# Pairing a minibinder with a strand of a retroviral-like aspartic protease

A binder that docks along an exposed β-strand has to replace water at the strand's backbone amides and carbonyls while accommodating the side chains around them. On this target, a retroviral-like aspartic protease family protein from a Phycisphaerae bacterium, those side chains were a mixture of the greasy and the charged, with a tryptophan lying among lysines and acidic groups nearby.

Target sequence: MGHIYADVTIRSAVGSKKAWTGRMLVDTGATDTFVPAGVLRKLGIKPVGRRGYEMADGTEHVLPFGVGVIEIHGEITGGSLVFAGEQDEPLLGVTVLESVGFWVDPRGERLIPRPPKLK

The starting minibinder, 83 residues long: LLAYLRKLNRQGFNASVIVEDEEKGGKPYLNIEVNVAFQDKNGEWVFLDRLARFSAKTSDDDITAVMRRKFERDYGRWLRRQQ

A model of the two together, with the target as the first chain:
Amino acid sequence: MGHIYADVTIRSAVGSKKAWTGRMLVDTGATDTFVPAGVLRKLGIKPVGRRGYEMADGTEHVLPFGVGVIEIHGEITGGSLVFAGEQDEPLLGVTVLESVGFWVDPRGERLIPRPPKLK
Amino acid sequence: LLAYLRKLNRQGFNASVIVEDEEKGGKPYLNIEVNVAFQDKNGEWVFLDRLARFSAKTSDDDITAVMRRKFERDYGRWLRRQQ
């Protein structure tokens, strides 16, 4: 099965002069968004709490998280950013995708704008 | 520049960029840090990172050319060390 990626821009706040742009793996099995800690530190994003996560191998990890501004295909949302390991692949979680109104094309390698439900 | 980084990603690299708008002495600059990562044959991560400062008037094409040349030089050097 092919991997789905999205180009994502992250800032510490709207209008911040420093921004990271990179490819993130879209992971529909992940609620939260994971970013290597060095990236978040370079952006000036500070930890504001900790959360527990069950990793793919079944182990529990407790990781710091911060808050930032996330932009995908021109859509912007605020959200939690988990401080992942320095060598971890950045993962884009479901909460951010839903916040910006996108869903994953189950057969394609792309994100599809999702219109709001009217009914 | 993003188009070049997308090309690198399609080739199996993990490429990203940090852009910072900076003003010094009343003059606007762009600080560009390109980060490229990949795994060697042993599965260990290799990082080839480059930071450069440009006048804010520098075109995206010129920035891309500079950062591409820096990456290609670093990657070429790394490849030669693998032999």
């Amino acid at each position: 099965m092919g991997h789905i990626y999205a180009d994502v821009t992250i800032r510490s706040a709207v209008g911040s002069k420093k921004a990271w742009t990179g490819r993130m793996l879209v992971d529909t099995g992940a609620t939260d968004t994971f970013v290597p800690a060095g990236v978040l530190r370079k952006l000036g994003i500070k930890p504001v709490g900790r959360r527990g996560y069950e990793m793919a191998d079944g182990t529990e990890h407790v990781l710091p998280f911060g808050v930032g501004v996330i932009e995908i295909h021109g859509e912007i949302t605020g959200g939690s950013l988990v401080f992942a390991g320095e060598q971890d692949e950045p993962l884009l979680g479901v909460t951010v995708l839903e916040s910006v109104g996108f869903w994953v094309d189950p057969r394609g390698e792309r994100l599809i704008p999702r219109p709001p439900k009217l009914k | 520049l993003l188009a070049y980084l997308r090309k690198l990603n399609r080739q199996g690299f993990n490429a990203s960029v940090i852009v910072e708008d900076e003003e010094k002495g009343g003059k606007p600059y762009l600080n560009i840090e390109v980060n490229v990562a990949f795994q060697d044959k042993n599965g260990e991560w290799v990082f080839l990172d480059r930071l450069a400062r440009f006048s804010a008037k520098t075109s995206d094409d010129d920035i891309t050319a500079v950062m591409r040349r820096k990456f290609e030089r670093d990657y070429g050097r790394w490849l030669r060390r693998q032999q």

All structures and binding outcomes here were computed, and no affinity was measured.

In the starting complex, the binder's first strand ran antiparallel to the target's, with backbone hydrogen bonds from binder V17, V19 and D21 to target T21, A19 and K17, respectively. Binder S16 hydrogen-bonded to target W20, and binder I18 lay against target K18, W20 and K42. From the binder's first helix, L2 touched target T21, R6 formed a salt bridge with target D7, and N9 met target R23. Farther across the binder's sheet, E33 paired with target K42, while W45 and F47 rested against target Q87.

Each mutant carried changes to the binder and was compared with the template, the best design up to that point.

## The paired strand and the patch around target W20

I18->W made the binder far less likely to bind, by the model. Isoleucine had covered part of target W20 and the neighbouring K18 and K42, whose methylene chains can serve as hydrophobic surface. With tryptophan, no reliable arrangement of the two proteins emerged. The indole may have been too bulky to fit while the backbones stayed paired.

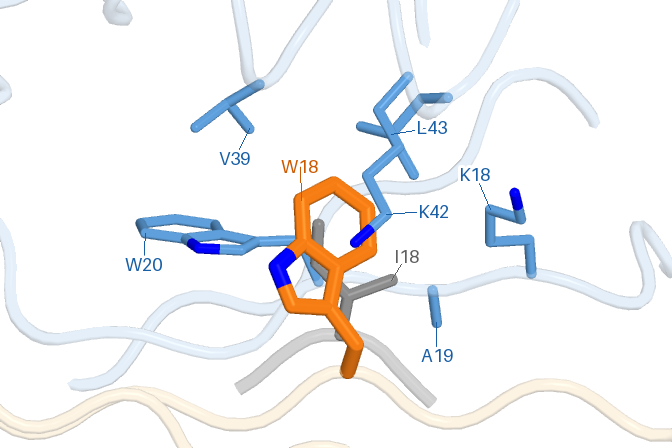
Binder I18->W beside target K18, W20, V39, K42 and L43, with the old side chain in gray, the new one in orange and target residues in blue. Here and below, any dashes link polar atoms that lie close in one sampled model; the text follows the consensus of the predictions, so the two can differ.

For I18->A + V19->T, the predicted chance of binding also fell steeply, and the docking became uncertain. Alanine gave up most of the hydrocarbon that had faced target W20. Threonine could in principle still make valine's backbone bond to target A19, which made the lost bulk at 18 the likelier cause, although the changes were not separated.

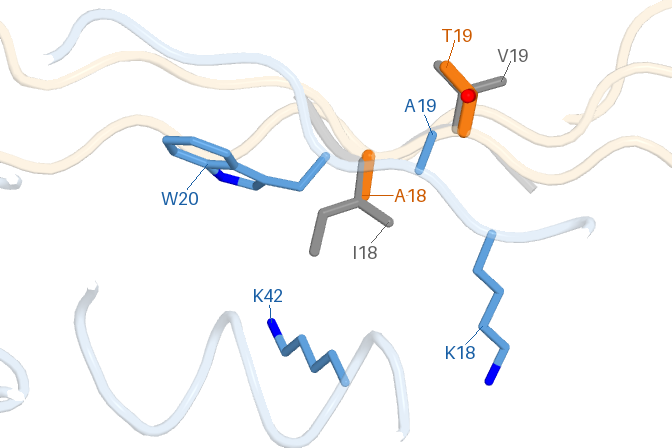
Binder I18->A + V19->T, shown with target K18, A19, W20 and K42.

The mutant R6->N + E20->R was much less likely to bind in the model, which could not place it with confidence. Asparagine lacked the charge and reach of the arginine that had paired with target D7. Meanwhile, binder position 20, which had lain against target K18, turned from negative to positive beside that lysine. Either the lost attraction or a new repulsion could have been responsible.

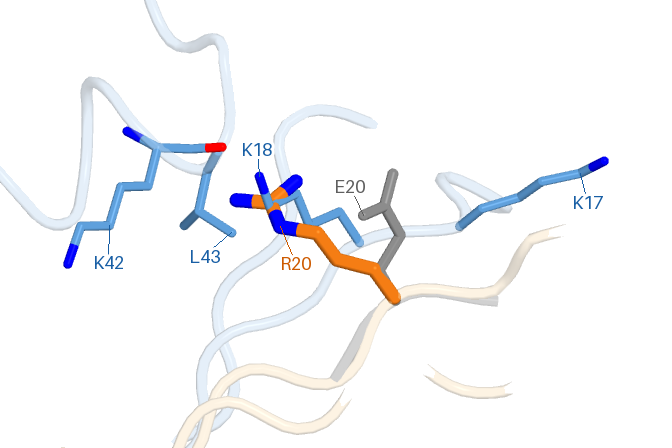
Binder E20->R near target K17, K18, K42 and L43, with the mutant laid onto the earlier design's pose.

With I18->F, the model judged binding more likely. Phenylalanine kept isoleucine's contacts with target K18, W20 and K42 and also reached V39 and L43 on the target's helix. Its flat, nonpolar ring apparently spanned the space between strand and helix without the extra width of an indole. This mutant became the template.

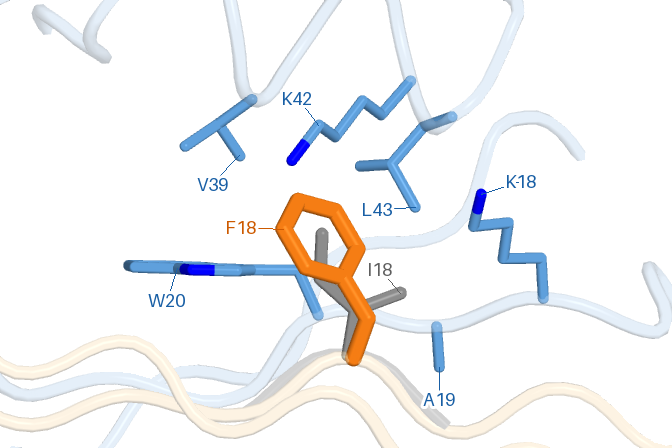
Binder I18->F among target K18, W20, V39, K42 and L43.

L2->S + F18->V sharply lowered the modelled likelihood of binding and left no dependable complex. Both changes removed hydrophobic surface: serine replaced the leucine that had touched target T21, and valine was presumably too short to follow phenylalanine across to target V39 and L43. How the loss divided between them was unknown.

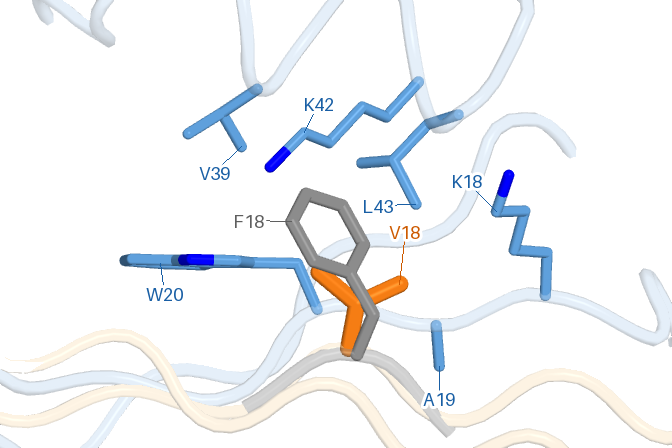
Binder F18->V facing target K18, W20, V39, K42 and L43.

F18->L, on its own, was far less likely to bind according to the model. The ring's contacts with the target's strand and helix gave way to an unresolved docking. Leucine is thoroughly hydrophobic, and its isomer isoleucine had supported a complex in the starting design, so shape seemed to matter as well. Isoleucine's β-branching suits a strand, and phenylalanine offers reach and a flat face, whereas leucine may have fallen short in both respects.

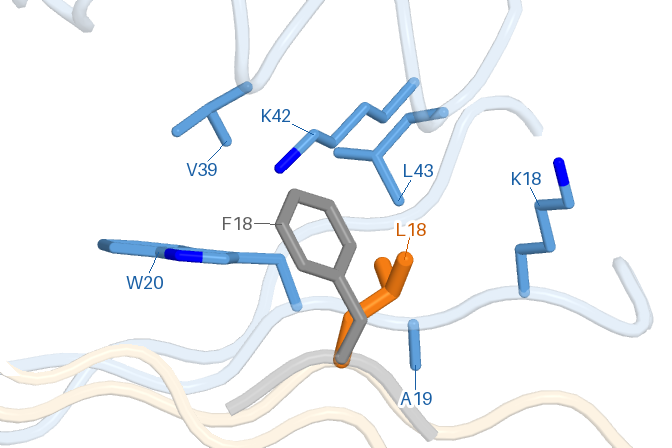
Binder F18->L set against target K18, W20, V39, K42 and L43.

## The acidic loop and the binder's sheet

N14->R + F47->Y raised the predicted likelihood of binding. Binder N14 had made no persistent contact, but arginine donated a hydrogen bond to the backbone of target Q87 and lay along E89. A long cationic side chain made chemical sense beside a loop carrying target D88 and E89. At binder position 47, phenylalanine had by now only grazed target Q87, and tyrosine brushed E86 and Q87 just as lightly. The contacts pointed to the arginine, but neither change was tested alone. Both were carried into the new template.

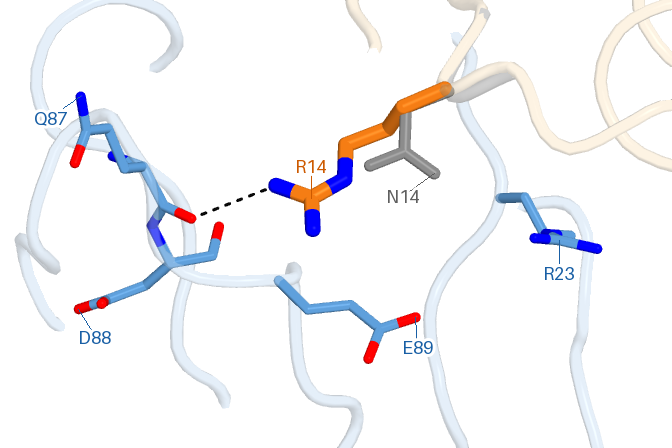
Binder N14->R with target R23, Q87, D88 and E89.

A15->W + S16->E left the binder much less likely to bind, by the model. Alanine had only skimmed target G22 and R23, whereas tryptophan pressed against D7 and T21. Glutamate kept serine's hydrogen bond and contact with target W20, and binder N9 gained a hydrogen bond to target R23. However, binder L2 lost target T21, and binder R14 lost its hold on target Q87 and E89. The larger side chains may have shifted the binder enough to trade established contacts for poorer ones.

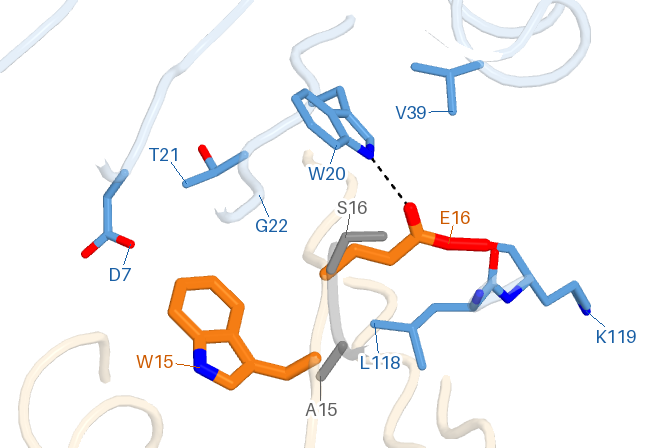
Binder A15->W + S16->E, with nearby target residues including D7, W20, T21 and G22.

## The binder's first helix and the strand pairing

After A3->E, the binder was about as likely to bind as before in the model. Neither alanine nor glutamate made lasting contact with the target from this helical position, so the added charge probably just met solvent. The template stayed as it was.

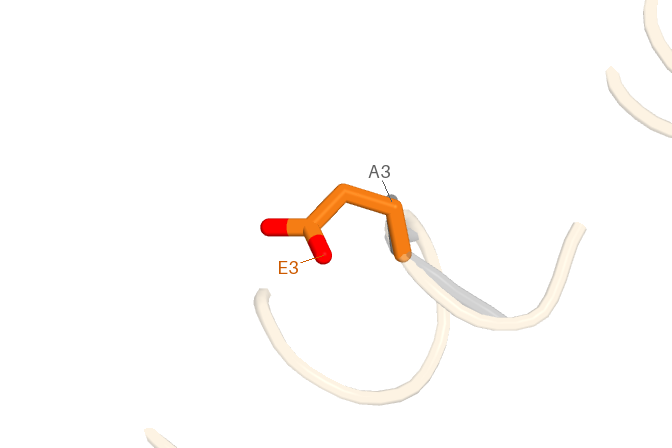
Binder A3->E, with no target residue close enough to be drawn.

V19->A likewise made no appreciable difference to predicted binding. The backbone hydrogen bond to target A19 survived, and binder V17 picked up a contact with target T21. Position 19 evidently contributed mainly through its main chain, which also suggested that the alanine at 18 had been the greater problem in I18->A + V19->T. Valine was retained.

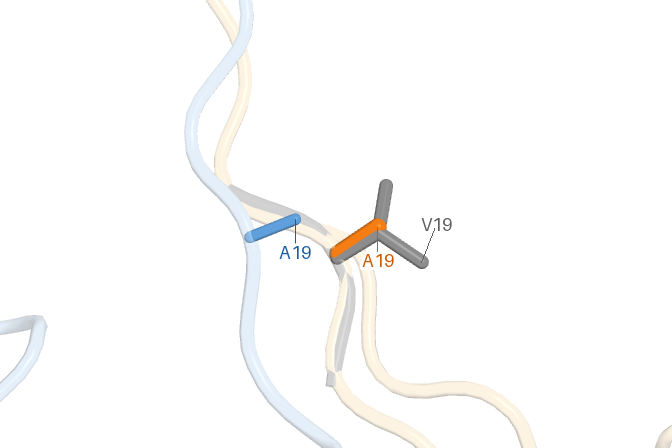
Binder V19->A opposite target A19.

The model rated F13->M + F18->H far less likely to bind and found no convincing placement for it. Binder F13 had been only in glancing contact with target R23, whereas F18 had filled the patch around target W20. Histidine kept a flat ring there, but a smaller one with polar nitrogens that are costly to bury. That was the more plausible cause, though methionine at 13 might also have disturbed the binder's loop.

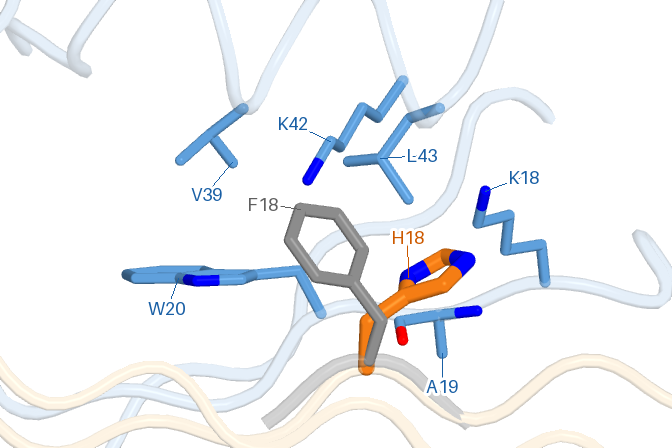
Binder F18->H near target K18, W20, V39, K42 and L43, with the mutant superposed on the earlier design's pose.

With N9->V + D21->E came a large drop in the computed chance of binding, and the complex was no longer well defined. Binder N9 had lain against target R23; valine removed its polar amide and put a β-branched residue into a helix, where it is generally disfavoured. Glutamate lengthened the acid that had rested on target K17 but kept its charge. The valine was chemically the more drastic change, though this mutant could not assign the blame.

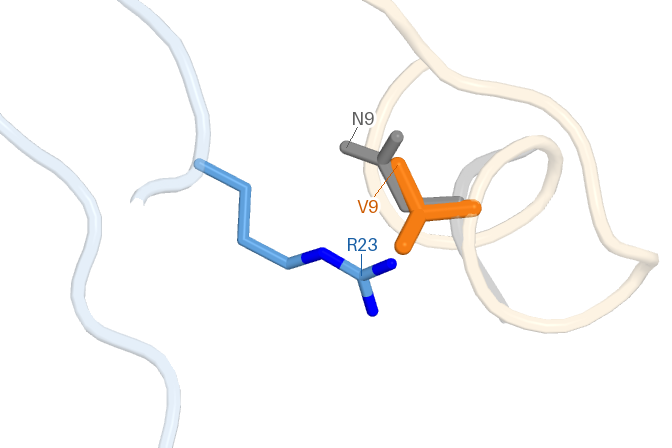
Binder N9->V next to target R23, with the mutant overlaid on the earlier design's pose.

V17->A + E33->Y was much less likely to bind by the model, again without a trustworthy docking. Binder V17 had made a backbone bond to target T21, and alanine, a weaker strand former, may have loosened that pairing. Tyrosine removed the carboxylate that had formed a salt bridge with target K42, one of the lysines flanking binder F18. Either change might have unsettled the centre of the interface.

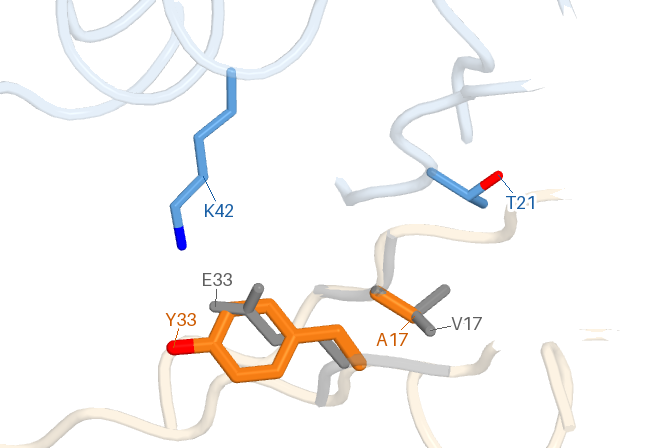
Binder V17->A + E33->Y, shown with target T21 and K42.

For R6->Y + S16->D, the model found binding less likely, though the complex held together. Tyrosine still touched target D7 but could not reproduce arginine's salt bridge. Aspartate preserved serine's hydrogen bond and contact with target W20, and binder V17 gained a contact with target T21. The missing ion pair was the clearest loss, consistent with R6->N + E20->R. Yet both mutants with an acid at 16 had also fared poorly, so a cost from that charge remained possible.

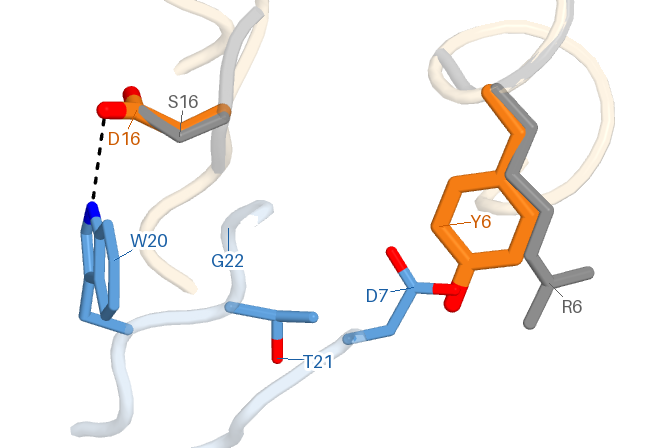
Binder R6->Y + S16->D with target D7, W20, T21 and G22.

## The margins of the binder's sheet

K24->E left the binder no more and no less likely to bind, as far as the model could tell. Neither side chain settled against the target, and this position on the first strand was apparently remote enough to tolerate a charge reversal. The change was not kept.

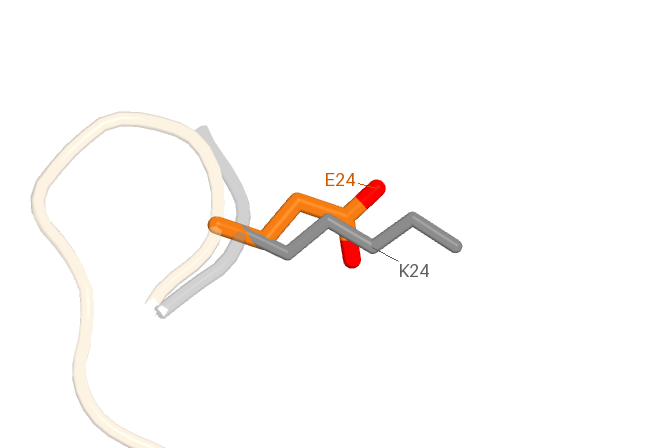
Binder K24->E, with no target residue near enough to appear.

D21->E + L48->F made the binder far more likely to bind, by the model. Glutamate, like aspartate, made a backbone hydrogen bond to target K17 and rested against it, while neither residue at binder position 48 engaged the target. The contacts therefore did not explain the gain. The longer acid may have complemented the lysine better, or phenylalanine may have firmed up the binder's own fold. Glutamate at 21 was at least acceptable in this setting, which cast further suspicion on the valine in N9->V + D21->E. This mutant became the template.

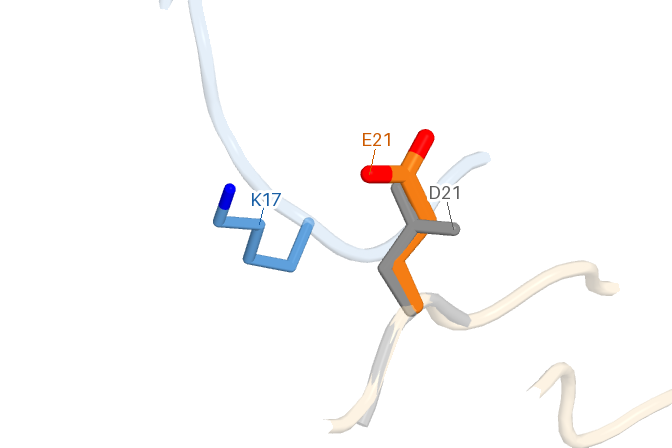
Binder D21->E alongside target K17.

Y47->T reduced the modelled likelihood of binding. Tyrosine had only just reached target Q87, and the shorter threonine made no lasting contact. So light a touch hardly accounted for the loss, and the ring may also have supported neighbouring binder side chains. Tyrosine stayed.

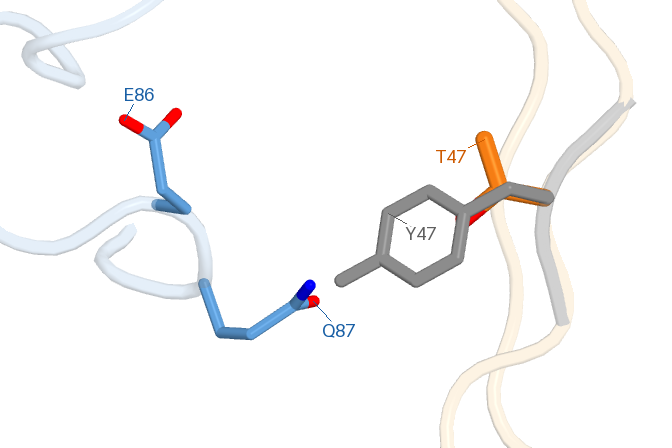
Binder Y47->T near target E86 and Q87.

## The assembled interface

The best design overall carried N14->R + I18->F + D21->E + F47->Y + L48->F. By the model, it was far more likely to bind than the starting design, and its interface was predicted with confidence.

Final sequence: LLAYLRKLNRQGFRASVFVEEEEKGGKPYLNIEVNVAFQDKNGEWVYFDRLARFSAKTSDDDITAVMRRKFERDYGRWLRRQQ

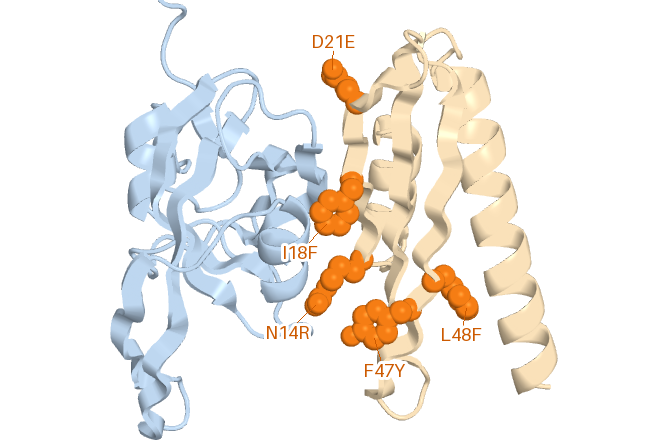
The whole final complex, with the target in pale blue, the binder in pale orange and the side chains that differ from the start as orange spheres.

The predictions favored a binder that paired its backbone at 17, 19 and 21 with target T21, A19 and K17, and laid phenylalanine at 18 across target K18, W20, V39, K42 and L43. Isoleucine there was second best; tryptophan and leucine each failed alone, and alanine, valine and histidine failed alongside other changes. Positions 3, 19 and 24 tolerated the side chains tried.

Around that centre, the model preferred complementary charge, although the evidence came from paired changes: arginine at 6 for target D7, arginine at 14 for the Q87–E89 loop, and glutamates at 20, 21 and 33 near target K18, K17 and K42. The favored design also kept L2 against target T21, N9 against target R23, small residues at 15 and 16, and aromatics at 45, 47 and 48, the last without touching the target. The predictions argued against crowding positions 15 and 16, removing the salt bridges, placing a positive charge beside target K18, or trimming away the ring at 47.